Engineer: The target is a cupin from Spirochaetota, with this sequence: MARFFFGESEIEREILDAGALSRKIKAHGEKSMIVEVFFSKNAIGAFHSHPHEQLTYCLEGSFDFALGKESFRLGPGDSLLIPSGVGHGVLCLAEGRLLDMFSPPREDFLAPRG

The starting design is an 89-residue minibinder: RALRLDPAELSDDISWEELVDLFAAFFREVARRMGMSEEEADAKVERIVSGGDPEETRAFLKRILRRMAEVLEEAEDPDEAPPFYFEEI

Here is the predicted structure of the unmutated complex.
């Protein structure tokens, strides 16, 4: 029942849009979640908001990240804080990966996709 | 005729309705090259433009539009599928 170790070989990669967007739920517990999101060049993470506070860390690639009315260019090593309820979206400028951390966990990601 | 984006068309003067129409025109062309049906393309446009506060979405929409226009203009083959994809994450 309790899970402490989330081995890479045991993590399913979920295809979101024809292989251009996919994600791995890397870990989750009672209060937090780590998600790795894979982007092909020009893939778009749609503008939206959620009550979860999010930190986003760029592992690889280059991204135009919209936060409210502002935008930020994220490259490897850059981080962004997305406060609860703030609208955000992302355009992938060069193929890459983002690590998204949520508190509380995105329970909607844990439900089966219909 | 190839779609081209005049930078002045994305000035502060453009109305939301004009921006959405322009975005939809470019998105449909990208979608066509990707083999996406018109129905699927129109549904995605609706989701993109209704996903948040219009004033915040406006700025993001303009940046996507500029990128689509650049990719379409730079394509050597007018039927080459640019890799544009949309999903909520």
């Amino acid at each position: 029942m309790a899970r402490f170790f989330f081995g890479e070989s045991e993590i399913e990669r979920e295809i979101l849009d024809a292989g251009a967007l996919s994600r791995k739920i890397k870990a989750h517990g009672e209060k937090s979640m780590i998600v790795e999101v894979f982007f092909s060049k020009n893939a778009i993470g749609a503008f939206h908001s959620h009550p979860h506070e999010q930190l986003t860390y760029c592992l690889e690639g280059s991204f135009d990240f919209a936060l409210g009315k502002e935008s930020f260019r994220l490259g490897p090593g850059d981080s962004l804080l997305i406060p609860s309820g703030v609208g955000h979206g992302v355009l992938c400028l060069a193929e890459g990966r983002l690590l998204d951390m949520f508190s509380p966990p995105r329970e909607d990601f844990l439900a089966p996709r219909g | 005729r190839a779609l081209r984006l005049d930078p002045a068309e994305l000035s502060d003067d453009i109305s939301w309705e004009e921006l959405v129409d322009l975005f939809a025109a470019f998105f449909r062309e990208v979608a066509r090259r990707m083999g996406m049906s018109e129905e699927e393309a129109d549904a995605k446009v609706e989701r993109i433009v209704s996903g948040g506060d219009p004033e915040e979405t406006r700025a993001f929409l303009k940046r996507i539009l500029r990128r689509m226009a650049e990719v379409l203009e730079e394509a050597e083959d007018p039927d080459e599928a640019p890799p544009f994809y949309f999903e909520e994450i």

How does it sit on the target?

Analyst: The structures and binding changes here are all computed, not measured. The binder's third helix lays Phe60 against the target's Ile44, Phe47, Ala66, Gly89 and Val90. A binder strand, Tyr85 to Glu87, forms backbone hydrogen bonds with target Ile44 and Ala46. Just beyond it, the binder's Ile89 rests against target Val37, Phe39 and Gly45.

Engineer: The first round puts phenylalanine in place of Glu56, valine in place of Thr57 and phenylalanine in place of Arg63, all on that helix. On the target, Glu56 touches Phe47 and Gly68, Thr57 grazes Phe47, and Arg63 forms a salt bridge with Asp64. Do these edits affect binding?

Analyst: They seem to: predicted binding weakens, and the starting design remains the current lead. The variant cannot be placed reliably on the target, so no contacts explain the loss.

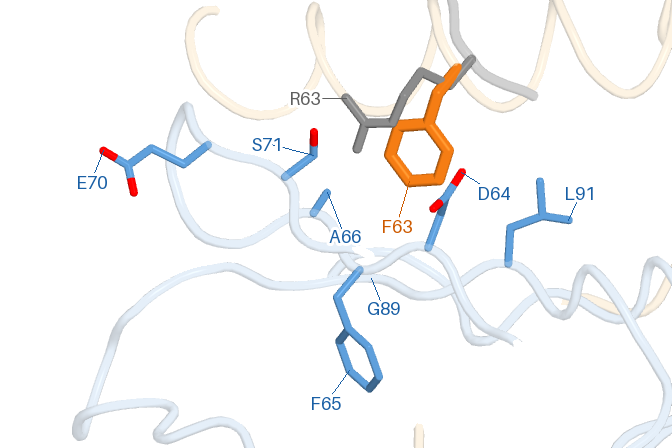
Phenylalanine in place of Arg63 near target Asp64, Ala66 and Ser71, with the old side chain gray, the new one orange and target residues blue. Only one of the repeated predictions is pictured each time, with dashes for its possible hydrogen bonds; the description keeps to bonds found in a majority of the models.

Engineer: Take lysine in place of Glu87, which lies against target Asp17 and pairs with the backbone of target Ile44 and Ala46. Stronger binder, weaker binder or no change?

Analyst: No change is predicted, so it is not kept. Lysine touches target Leu21 and retains only the Ile44 backbone bond. Any relief from removing a negative charge beside Asp17 may be offset by the lost pairing.

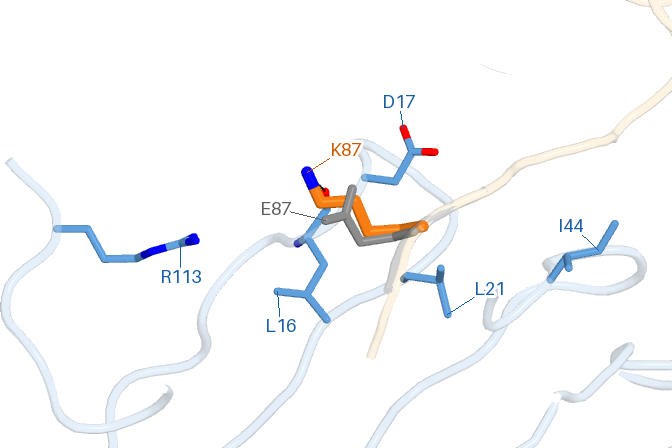
Lysine in place of Glu87, with target Asp17, Leu21 and Ile44.

Engineer: Suppose we had valine in place of Thr57, valine in place of Ala59 and leucine in place of Ile89. Thr57 grazes target Phe47, Ala59 has no steady partner, and Ile89 meets target Val37, Phe39 and Gly45. Would this be a poorer binder?

Analyst: No, a better one by prediction, and it becomes the current lead. Val57 settles against target Phe47, and Val59 against target Lys69. Leu89 keeps the old contacts and adds target Leu21 and a backbone hydrogen bond to target His48. Broader nonpolar packing probably helps, though no single edit can take the credit.

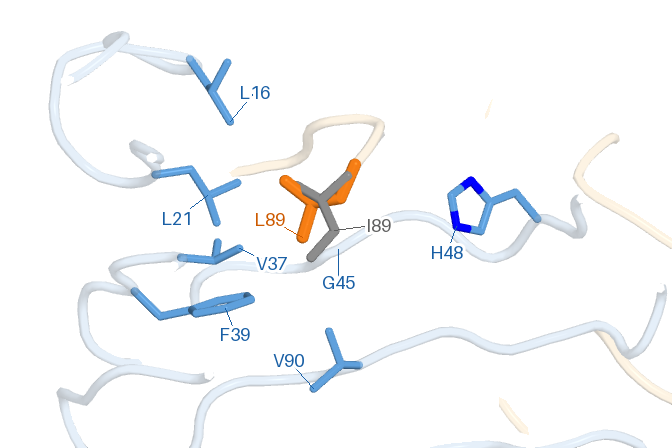
Leucine in place of Ile89, with target Leu21, Val37, Phe39 and His48.

Engineer: Next come arginine in place of Glu56, which touches target Phe47 and Gly68, and tyrosine in place of Phe86, which lies on target Ile44 and Ala46 with a backbone bond to Asp17. Is binding tighter or looser than the current lead's?

Analyst: Looser, in the model, so both are dropped. Arg56 loses Gly68, while Tyr86 gains a hydrogen bond to the backbone of target Phe47 and loses the Asp17 bond. Either edit could be responsible.

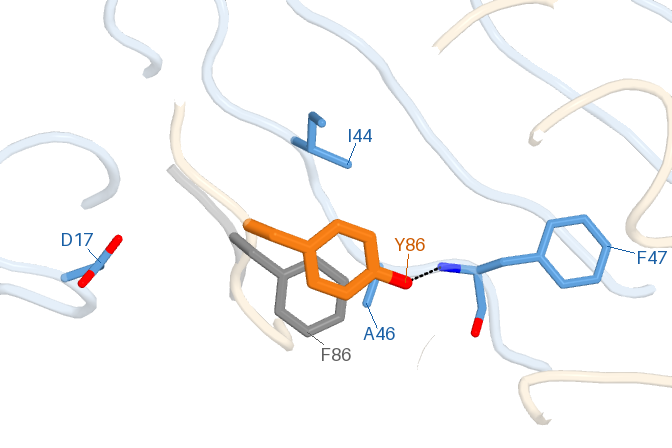
Tyrosine in place of Phe86, with target Asp17, Ile44, Ala46 and Phe47.

Engineer: With Phe86 still contacting target Asp17, Ile44 and Ala46, does alanine in its place do anything to binding?

Analyst: Yes, it strengthens predicted binding and is kept. Ala86 gives up Ala46 but retains the other two. The binder's Lys44 gains a salt bridge with target Asp17, and its Glu88 a hydrogen bond to target His48. Removing the ring may let the binder settle into these polar contacts.

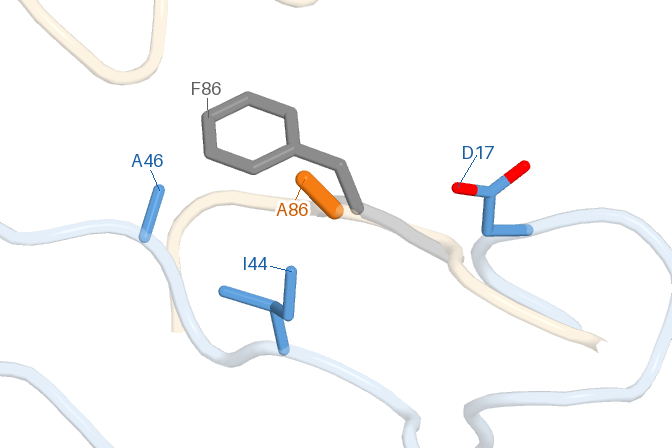
Alanine in place of Phe86, with target Asp17, Ile44 and Ala46.

Engineer: Now leucine in place of Arg63 and alanine in place of Glu87. Arg63 bonds to target Asp64 and Ser71 but sits near the target's positive Arg73. Glu87 makes its backbone bonds close to the target's negative Asp17. Tell me whether the pair affects binding.

Analyst: It seems to: modelled binding improves, and both edits carry forward. Leu63 lies against target Asp64, Ala66 and Ser71. Ala87 keeps the backbone pairing and touches target Leu16. Each edit removes a meeting of like charges, which together may outweigh the lost salt bridge.

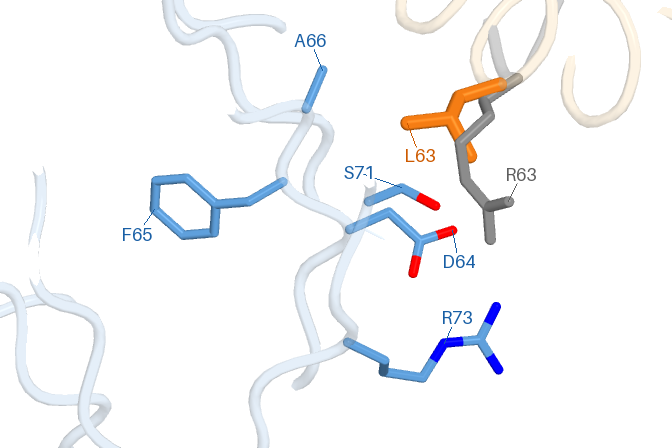
Leucine in place of Arg63, with target Asp64, Ala66, Ser71 and Arg73.

Engineer: How would you sort methionine in place of Phe84, a loop residue resting on target Asn42: stronger, weaker or unchanged?

Analyst: Unchanged, as computed, so Phe84 stays. Methionine touches target Ile44 as well as Asn42, but either nonpolar side chain apparently serves.

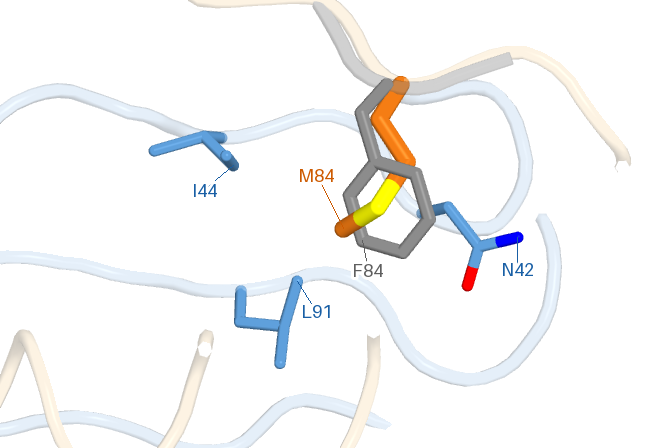
Methionine in place of Phe84, with target Asn42, Ile44 and Leu91.

Engineer: The binder's Tyr85 touches target Asp17 and Ala20 and pairs with the backbone of target Ile44. Would methionine in its place make a poorer binder?

Analyst: No, it is expected to be about as good, and the current lead stands. Methionine preserves those contacts, which suggests that the aromatic ring is dispensable.

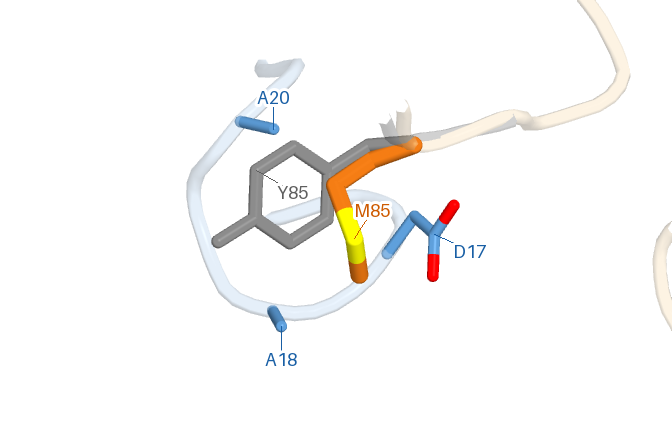
Methionine in place of Tyr85, with target Asp17, Ala18 and Ala20.

Engineer: This round puts glutamate back in place of Ala87, which touches target Leu16 and pairs with target Ile44 and Ala46. Does it bind more tightly or more loosely?

Analyst: Neither; predicted binding is about the same, and Ala87 stays. Glutamate only brushes Ala46 and loses the backbone bonds, so the contacts don't explain the tie. The reversal does suggest that Leu63 supplied most of the gain when it arrived with Ala87.

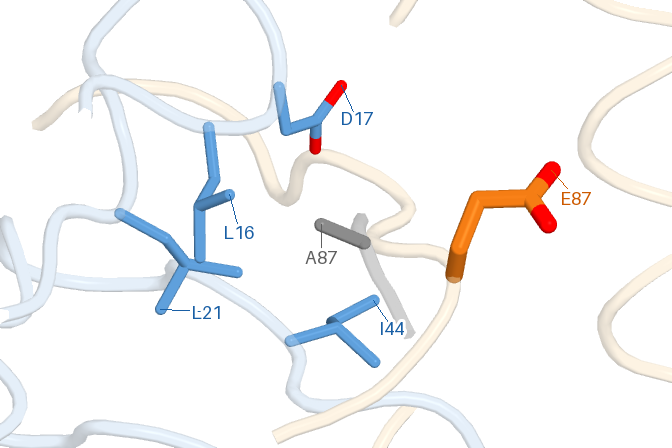
Glutamate in place of Ala87, with target Leu16, Asp17 and Ile44.

Engineer: Consider isoleucine in place of Val59, valine in place of Ala87 and isoleucine in place of Glu88. On the target, Val59 touches Lys69, Ala87 meets Leu16, Ile44 and Ala46, and Glu88 skims Arg23, Ala46 and His48. Do they do anything at all?

Analyst: Not really; the set is neutral in the model and is left behind. Ile59 still touches Lys69, Val87 keeps the pairing while shifting to target Asp17 and Leu21, and Ile88 hardly reaches Ala46. The extra nonpolar bulk seems to bring no net benefit.

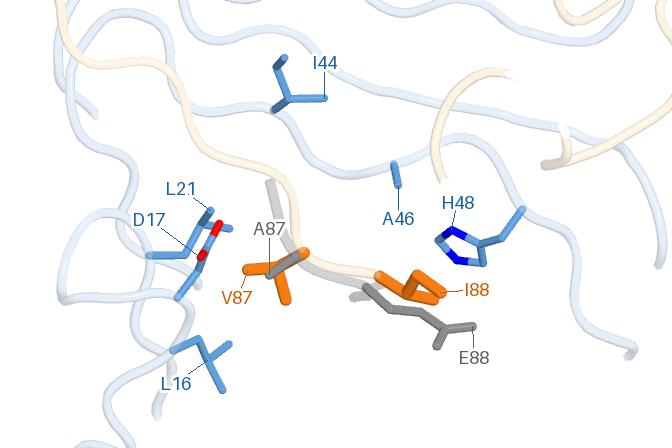
Valine in place of Ala87 and isoleucine in place of Glu88, with target Asp17, Leu21, Ala46 and His48.

Engineer: What about aspartate in place of Leu63, with phenylalanine in place of Tyr85? Leu63 lies on target Asp64, Ala66 and Ser71, and Tyr85 meets target Asp17, Ala20 and Ile44. Is binding affected?

Analyst: It appears so: predicted binding weakens, and neither is kept. Phe85 preserves tyrosine's contacts. Asp63 hydrogen-bonds to Ser71 but sets a negative charge beside Asp64, making repulsion the likelier cause, though the edits are not separated.

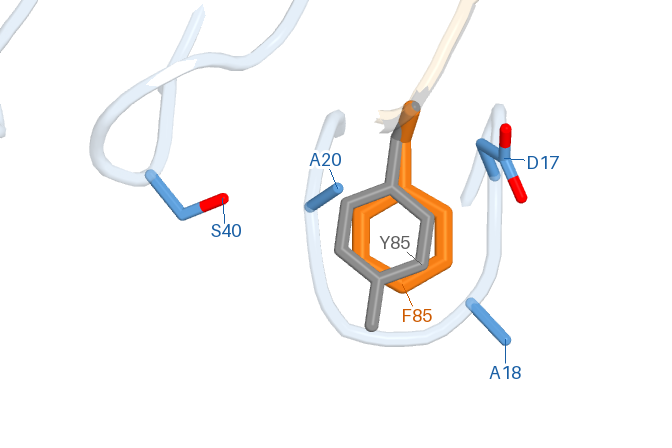
Phenylalanine in place of Tyr85, with target Asp17, Ala18 and Ala20.

Engineer: On the helix, take arginine in place of Val59, isoleucine in place of Leu63 and valine in place of Ile64. Val59 touches target Lys69, Leu63 the target patch around Asp64, and Ile64 target Ile44. Stronger, weaker or no change?

Analyst: Weaker, by prediction, so the current lead holds. Arg59 bonds to the backbone of target Lys69 and reaches Glu70. Ile63 contacts target Ala66 and Leu91, and Val64 keeps Ile44. The altered packing may fit less well, but the cost cannot be pinned on one edit.

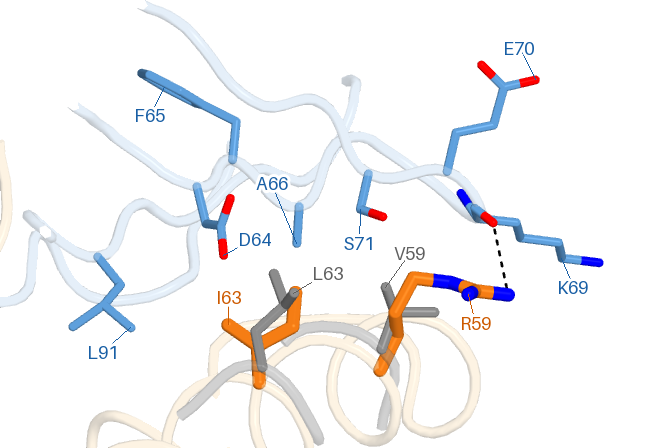
Isoleucine in place of Leu63 and arginine in place of Val59, with target Ala66, Lys69, Glu70 and Leu91.

Engineer: Suppose we had alanine in place of Gly51, leucine in place of Phe60 and arginine in place of Leu63. Gly51, in a loop, skims target Phe47 and His48. Phe60 covers target Ile44, Phe47, Ala66, Gly89 and Val90, and Leu63 still lies by target Asp64. A poorer binder?

Analyst: Yes, a poorer one in the model, and the set is dropped. Ala51 presses against Phe47, Leu60 loses Ile44, and Arg63 regains its salt bridge along with its closeness to target Arg73. That repulsion may contribute, but this round alone cannot tell.

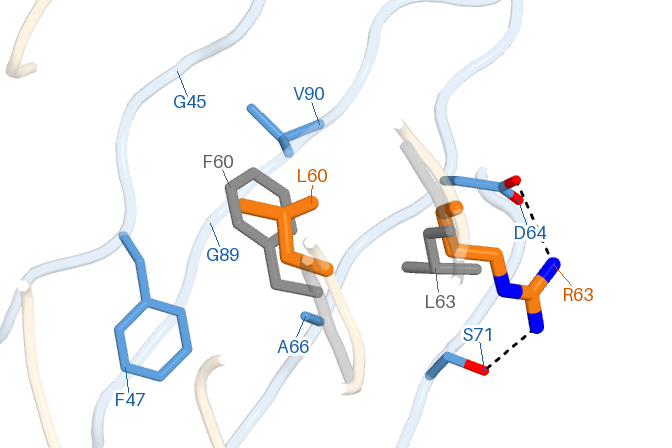
Leucine in place of Phe60 and arginine in place of Leu63, with target Phe47, Asp64, Ala66 and Val90.

Engineer: And leucine in place of Phe60 alone, on that same nonpolar target patch around Phe47? Tighter or looser?

Analyst: Tighter, as predicted by the model, and this becomes the current lead. Leu60 keeps all the ring's partners except Ile44. The binder's Val59 gains target Ala66, while its Leu63 loses target Ala66 and Ser71. A smaller side chain may seat the helix better, though the contacts alone don't show why. The previous loss now points to the accompanying edits.

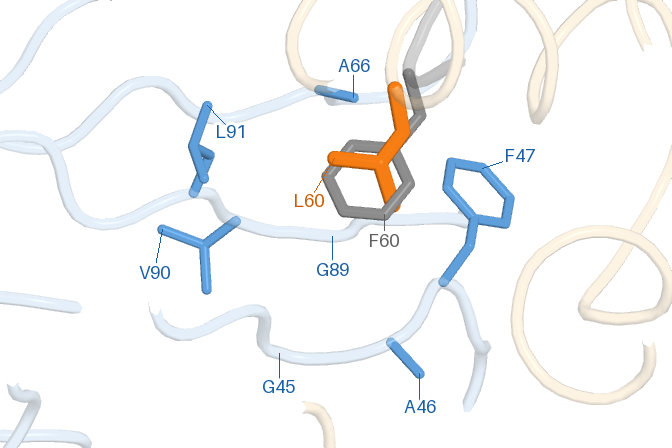
Leucine in place of Phe60, with target Phe47, Ala66, Gly89 and Val90.

Engineer: Does alanine in place of Gly51, which only skims target Phe47 and His48, do anything by itself?

Analyst: Yes, it weakens computed binding, so glycine stays. Alanine gains contact with Phe47, but binder Lys44 loses its salt bridge to target Asp17, and binder Glu88 its hydrogen bond to His48. Even a methyl group here may nudge the binder out of position.

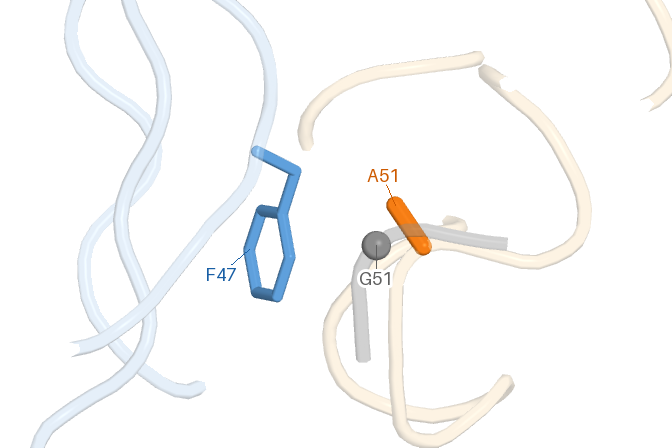
Alanine in place of Gly51, with target Phe47.

Engineer: The binder's Arg67, on the helix, hydrogen-bonds to target Asn42 and touches target Leu91, close to the target's positive Lys41. Tell me whether phenylalanine in its place affects binding.

Analyst: It seems to: predicted binding weakens greatly, and Arg67 stays. The ring contacts target Lys41, Asn42, Leu91 and Leu93, but the hydrogen bond is gone. That bond may matter more than added packing or relief from a like charge.

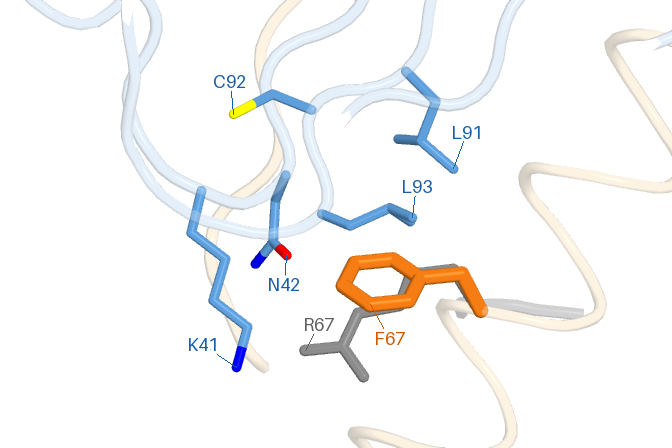
Phenylalanine in place of Arg67, with target Lys41, Asn42, Leu91 and Leu93.

Engineer: Sort asparagine in place of Val59, which now rests on target Ala66 and Lys69: stronger, weaker or no change?

Analyst: A far weaker binder is predicted, so valine stays. Asparagine keeps Lys69 and bonds to its backbone but loses Ala66, and binder Glu88 loses its bond to target His48. The new hydrogen bond probably cannot repay the lost nonpolar packing and the cost of stripping water from an amide.

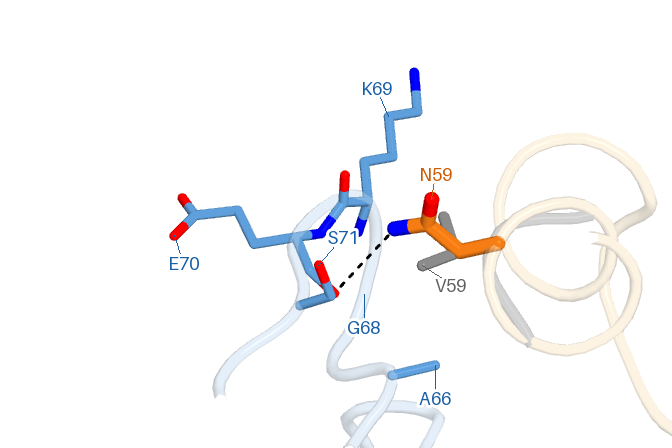
Asparagine in place of Val59, with target Ala66, Gly68 and Lys69.

Engineer: Which design comes out best overall?

Analyst: The current lead, carrying Val57, Val59, Leu60, Leu63, Ala86, Ala87 and Leu89. It is predicted to bind far better than the start, with a confidently modelled interface. Its sequence is: RALRLDPAELSDDISWEELVDLFAAFFREVARRMGMSEEEADAKVERIVSGGDPEEVRVLLKLILRRMAEVLEEAEDPDEAPPFYAAEL

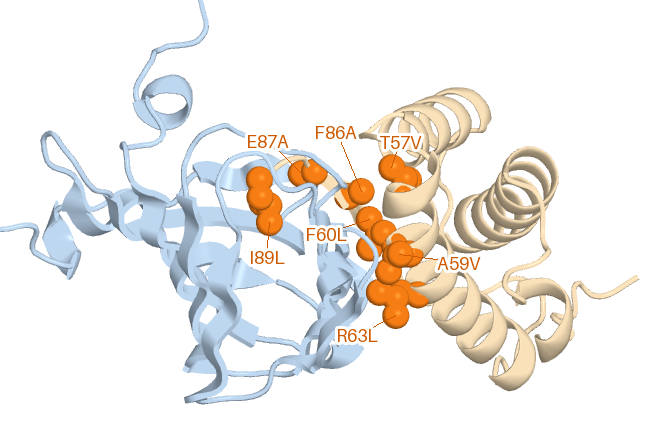
The whole final complex, with the target pale blue, the binder pale orange and side chains that differ from the start as orange spheres.

Engineer: So what does this target want from a binder?

Analyst: On the binder's helix, the predictions favor modest nonpolar side chains facing target Phe47, Ala66 and their neighbors: valine at 59 and leucine at 60 and 63. They also favor keeping binder Arg67, which hydrogen-bonds to target Asn42. The binder's Val57 and Leu89 were favored only as part of a group, with Leu89 covering target Val37 and Phe39.

The binder's strand pairs with target Ile44 and Ala46 through its backbone, which may be why positions 85 and 87 tolerate varied side chains. At 86, alanine is favored over phenylalanine.

The predictions argue against alanine at binder position 51, asparagine at 59 and phenylalanine at 67. Less directly, they disfavor either charge at 63, where the target presents both Asp64 and Arg73.